# Nanobody recognition of a Streptomyces YceI family protein

The surface covered by this nanobody lay mostly on the β-strands of its target, a YceI family protein from Streptomyces, where aliphatic side chains sat among charged ones. All structures and binding outcomes here came from computational prediction, not from measurement.

Target: MTTKALPAAALPPPPPPAGPDWLPRPGAYTAAPDRCIVELTGRIGPLVTLRRRLVAADASLTVTPEPEHCALSLELTGRPLHGARFTFVSTAIASEDHGSRLTAAGDLALRDGPPTPAVLALRVVERTDDELLVLGVLRLPYRPLHRATGLTLPRTRPADRVRLLVAAEFTCPA

Starting nanobody: QVQLVESGGGLVQVGGSLRLSCVVSGSKHGLIYIGWYRQAPGKRREMVADIFDDLNIEYAGSVKGRFTISRDNAKKTSYLQMNNVKPEDTGVYYCRLLLWGDYWGQGTQVTVSS

Numbering runs sequentially along each chain, without an antibody scheme. Each design was made from the running best and compared with it. Swapped residues always belong to the binder.

## 1. D50->G

D50, in CDR2, formed a salt bridge with target R51. Swapping it for glycine brought a large predicted loss. No reliable pose emerged, suggesting that the starting arrangement depended on this charge pair or on a less flexible backbone.

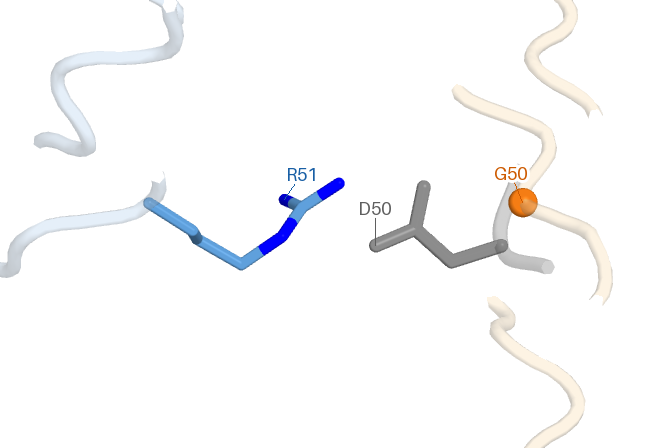
D50->G is shown beside target R51, with the old side chain gray, the new one orange and target residues blue. These views use one predicted model apiece and draw its polar contacts as dashes; the description keeps to bonds found in a majority of the models.

## 2. Y33->V

Y33, in CDR1, hydrogen-bonded to target E39 and R51 and lay against E39. The valine design underperformed in silico. V33 kept no stable contact and the pose shifted, with binder R96 now pairing with target E39. Valine was probably too short to reach the surface.

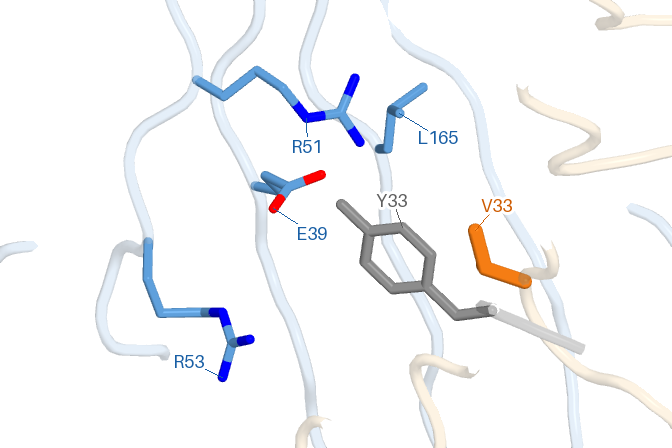
Y33->V is shown with target E39, R51, R53 and L165.

## 3. F52->S

The CDR2 ring of F52 rested on target L135, L165, V166 and A167. Serine produced a large predicted loss and left the pose undetermined. A small polar side chain presumably could not cover this hydrophobic patch.

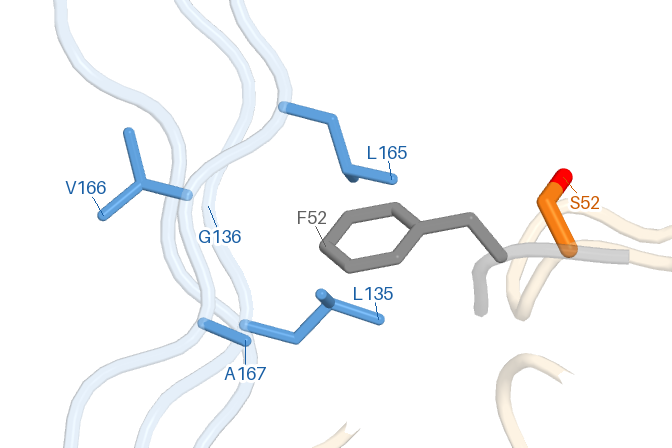
F52->S appears with target L135, G136, L165, V166 and A167.

## 4. I32->V

I32, in CDR1, leaned on target L135. The valine design outperformed the start in silico and became the running best. In a shifted pose, V32 touched target R123, V125 and L135. Binder Y33 traded its hydrogen bonds for packing on target L165, and binder D50 paired with target R163. Removing one methyl group may have let the loop settle more snugly.

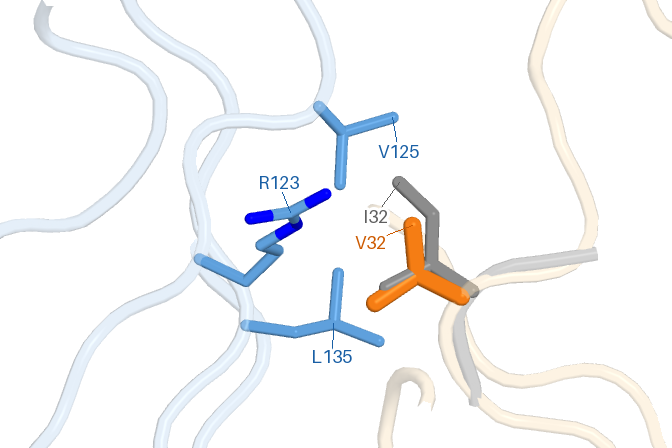
I32->V is shown with target R123, V125 and L135, the old binder overlaid on the new pose.

## 5. N56->D

N56, in CDR2, hydrogen-bonded to target R163. Aspartate gave a predicted gain and was carried forward. D56 formed salt bridges with target R139 and R163, while binder D54 and L55 picked up target R123. Adding negative charge with little change in shape likely suited the two arginines.

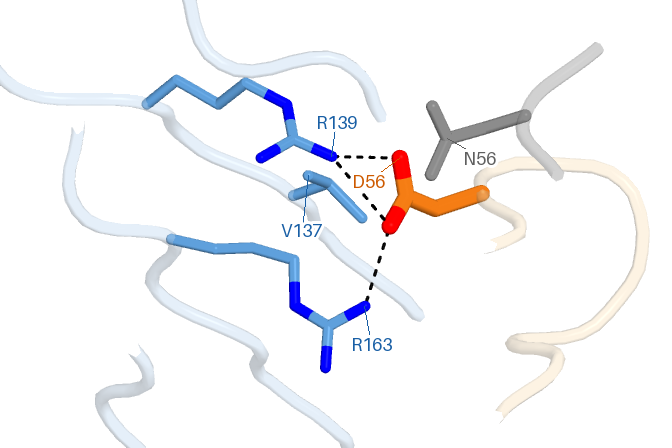
N56->D appears with target V137, R139 and R163.

## 6. F52->Y

F52 now covered target L135, G136, V137 and L165. With tyrosine, the design underperformed by a wide margin in silico. Y52 hydrogen-bonded to the backbone of target L135 but left L165, and binder L55 lost target R123. Accommodating the hydroxyl may have cost more packing than its bond repaid.

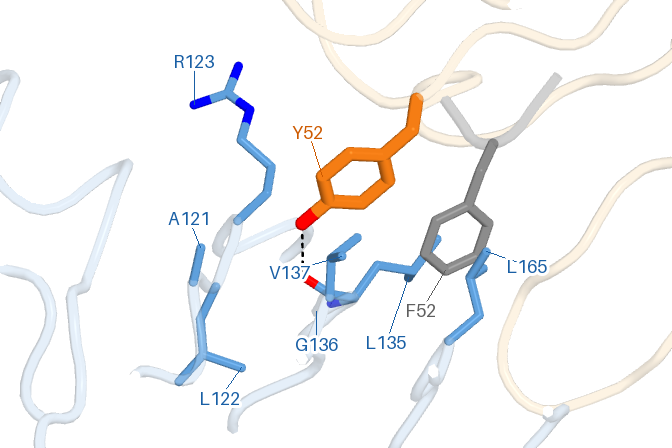
F52->Y is shown with target A121, L122, R123, L135, G136, V137 and L165.

## 7. Y59->D/W100->D

Y59, at the end of CDR2, grazed target R43, while W100, in CDR3, spread over target R35, I37, L133 and A167 through E169. The pair delivered a predicted gain and entered the running best. D59 still only grazed R43, D100 touched just L133, and binder L98 gained target L165. Extra negative charge may have suited this arginine-rich face, but neither swap could be credited separately.

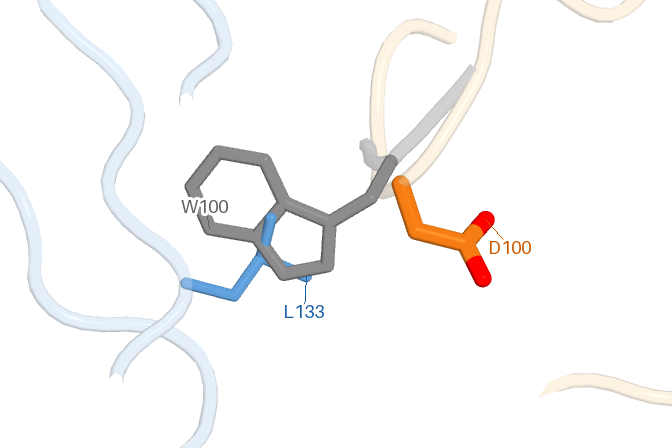
W100->D is shown with target L133, the old binder overlaid on the new pose.

## 8. D54->Q/D102->N

D54, in CDR2, paired with target R101 and R123. D102, in CDR3, paired with target R53 but sat near the like-charged E39. Neutralizing both led to a large predicted loss. The pose shifted, Q54 had no lasting partner, and N102 moved to target E126 and L133. The missing salt bridges were a likely cause, though each swap's share was unknown.

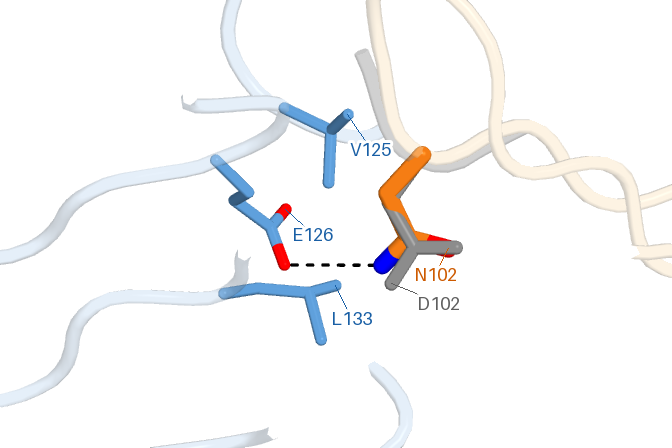
D102->N appears with target V125, E126 and L133, the old binder overlaid on the new pose.

## 9. D53->G

D53, in CDR2, also formed salt bridges with target R101 and R123, and lay against R123. The glycine design underperformed badly in silico. G53 only brushed target L11 and L135, and binder V32 and Y33 lost packing as the pose moved. The aspartate had probably anchored the loop.

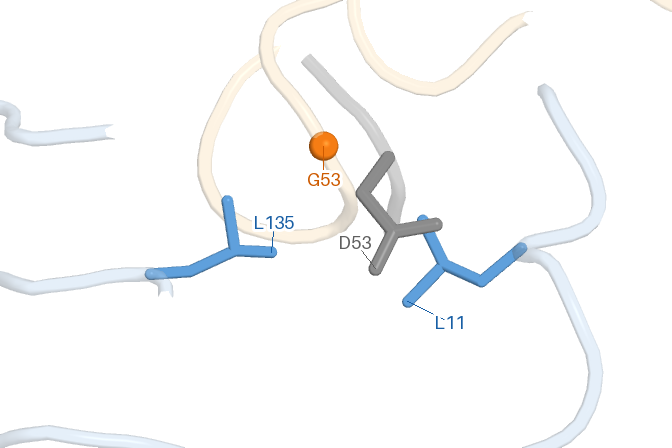
D53->G is shown with target L11 and L135, the old binder overlaid on the new pose.

## 10. L98->F

L98, in CDR3, nestled against target I37 and L165. A large predicted loss followed the swap to phenylalanine. F98 kept both partners, while binder Y37 lost target R51 and a few contacts formed elsewhere. The ring may have been too bulky, but the contacts offered no clear explanation.

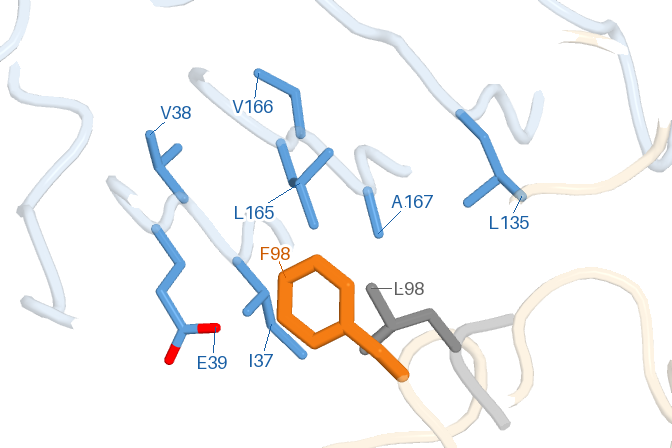
L98->F appears with target I37, V38, E39, L135 and L165 through A167.

## 11. Y33->L

By this stage Y33 rested on target L165. Leucine caused a large predicted loss. L33 scarcely reached target L135, and the shifted pose pulled binder H29 off target V125 and E126. Like valine earlier, leucine apparently could not replace the long, flat aromatic side chain.

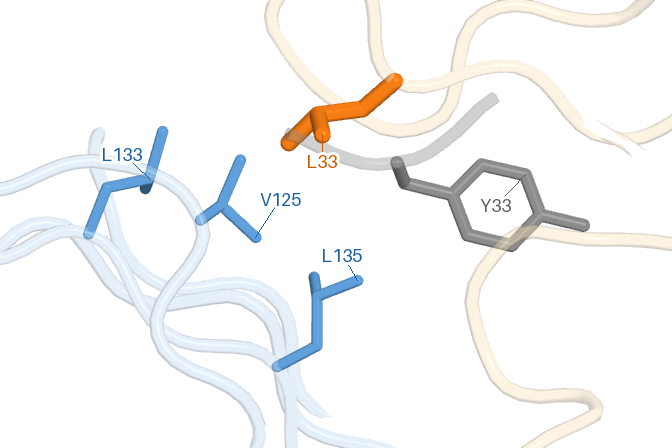
Y33->L is shown with target V125, L133 and L135, the old binder overlaid on the new pose.

## 12. D59->N

D59 made only glancing contact with target R43. The asparagine design underperformed markedly in silico. It gained a backbone hydrogen bond to R43, but binder V32 and F52 lost target R123, and binder D53 lost target R101. Longer-range electrostatics may have mattered, since the local contacts did not explain the result.

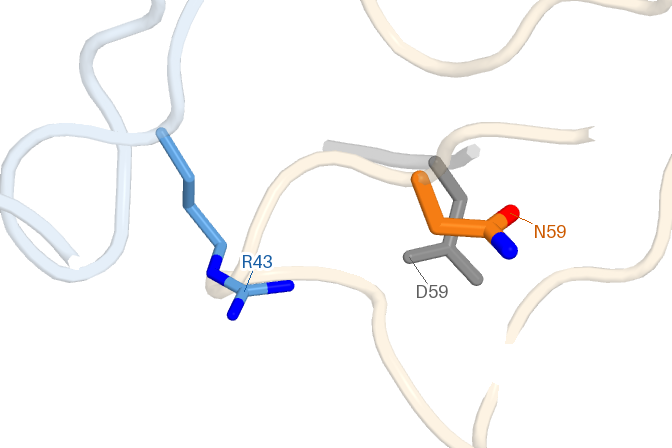
D59->N appears beside target R43.

## 13. D54->Y

D54 held its salt bridges to target R101 and R123. Tyrosine, introduced alone, resulted in a large predicted loss. No dependable pose was found, consistent with a bulky neutral ring being a poor substitute for a compact carboxylate.

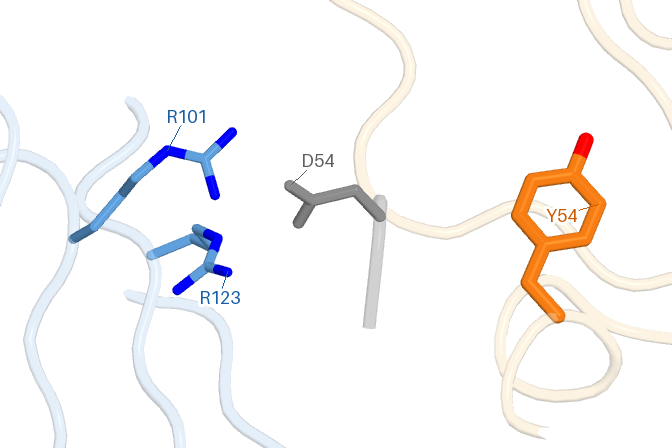
D54->Y is shown with target R101 and R123, the variant overlaid on the earlier design's pose.

## 14. F52->W/R96->H

F52 lay on target R123, L135, G136 and V137. R96, in CDR3, paired with target E39 despite the nearby positive charges of R51 and R53. The design underperformed severely in silico. In a different pose, W52 hydrogen-bonded to the backbone of target G136 and V166, while H96 merely skimmed target R51. The larger ring, the lost salt bridge or both could have been responsible.

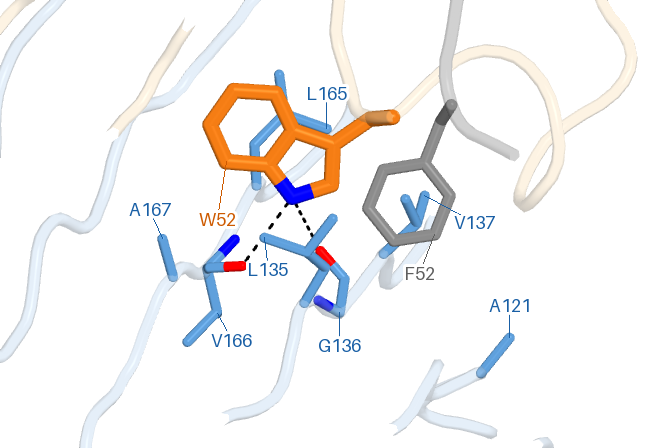
F52->W appears with target A121, L135 through V137 and L165 through A167.

## 15. F52->Y

Tyrosine was tried again, now in the background carrying D59 and D100, where F52 touched target R123 and L135 through V137. The outcome was a predicted loss. Y52 hydrogen-bonded to the backbone of target A121, R123 and L135, but binder D54 lost both salt bridges and binder L55 left R123. The hydroxyl again seemed to disturb the neighboring loop contacts.

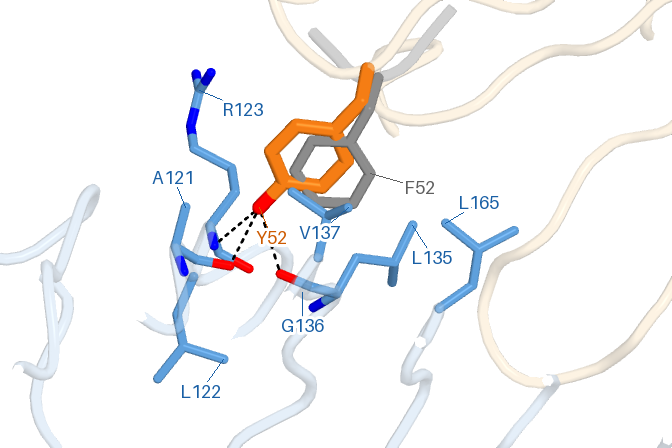
F52->Y is shown with target A121 through R123, L135 through V137 and L165.

## 16. V32->T/F52->M

V32 and F52 both contacted target R123 and L135, with F52 extending over G136 and V137. This combination underperformed in silico. T32 touched only target V125, M52 kept the hydrophobic patch but not R123, and binder D53 lost target R101. Poorer packing around R123 was a plausible cause, attributable to neither swap alone.

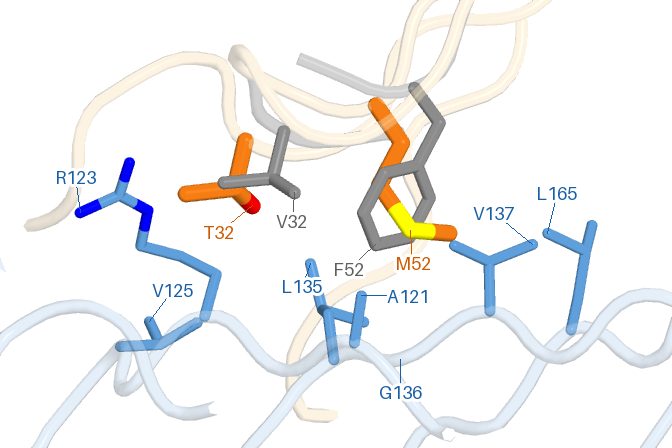
V32->T/F52->M appears with target A121, R123, V125, L135 through V137 and L165.

## 17. D53->W/D54->Q

Both aspartates engaged target R101 and R123. Replacing them together gave a large predicted loss. The nanobody adopted another pose, in which neither new residue held a consistent contact, probably because the loop had lost its attraction to the arginine pair.

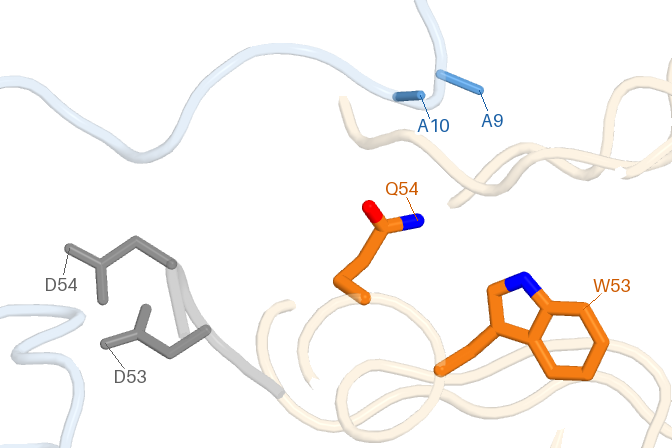
D53->W/D54->Q is shown with target A9 and A10, the old binder overlaid on the new pose.

## 18. D54->E/L98->S

D54 paired with target R101 and R123, and L98 covered target I37 and L165. The design underperformed heavily in silico. E54 preserved both salt bridges, whereas S98 gave up its hydrophobic partners and just brushed target R51 in a shifted pose. Lost packing was a plausible cause, although the longer glutamate could also have displaced the loop.

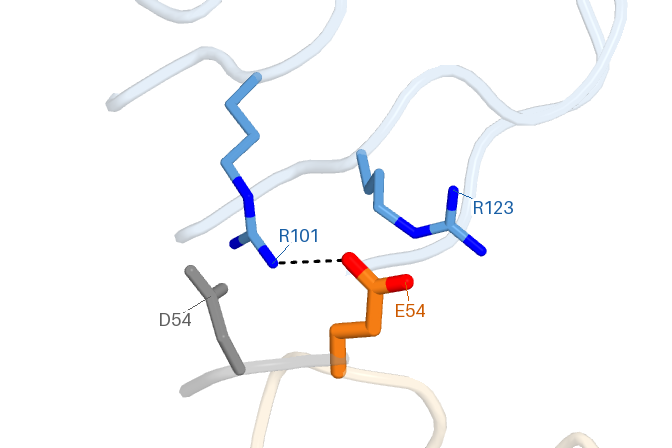
D54->E appears with target R101 and R123.

## What the target wants from a binder

The best design carried I32->V/N56->D/Y59->D/W100->D. It far outperformed the start in silico, and its interface was modelled with confidence.

Final nanobody: QVQLVESGGGLVQVGGSLRLSCVVSGSKHGLVYIGWYRQAPGKRREMVADIFDDLDIEDAGSVKGRFTISRDNAKKTSYLQMNNVKPEDTGVYYCRLLLDGDYWGQGTQVTVSS

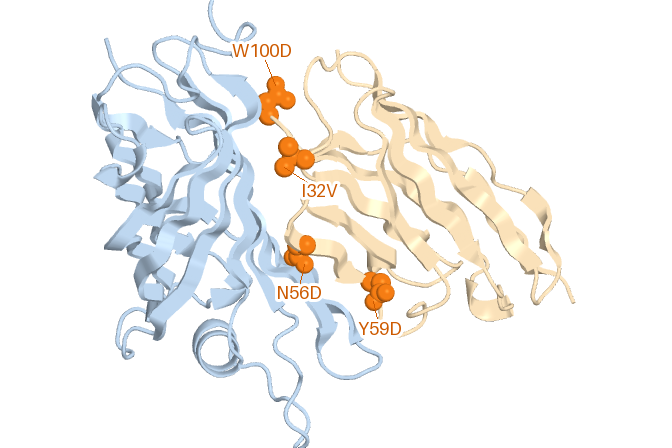
The final complex is shown with the target pale blue, the binder pale orange and side chains differing from the start as orange spheres.

The predictions favored an acidic CDR2 facing the target's arginines: binder D53 and D54 at target R101 and R123, and binder D50, D56 and E58 around target R139 and R163. Aspartate was also preferred to asparagine at binder position 59, despite little direct contact. In CDR3, binder R96 and D102 paired with target E39 and R53, though neither was tested alone.

Between these charges, the predictions favored closely fitted hydrophobic groups: binder V32 and F52 over target L135, the aromatic Y33 on target L165, and binder L98 against target I37 and L165. The broad contacts of binder W100 were dispensable, at least alongside D59.

The changes to avoid, by these predictions, were removing CDR2 carboxylates, shrinking Y33, enlarging L98, and making position 52 small or polar. Additional hydrogen bonds did not compensate when neighboring packing and salt bridges were lost.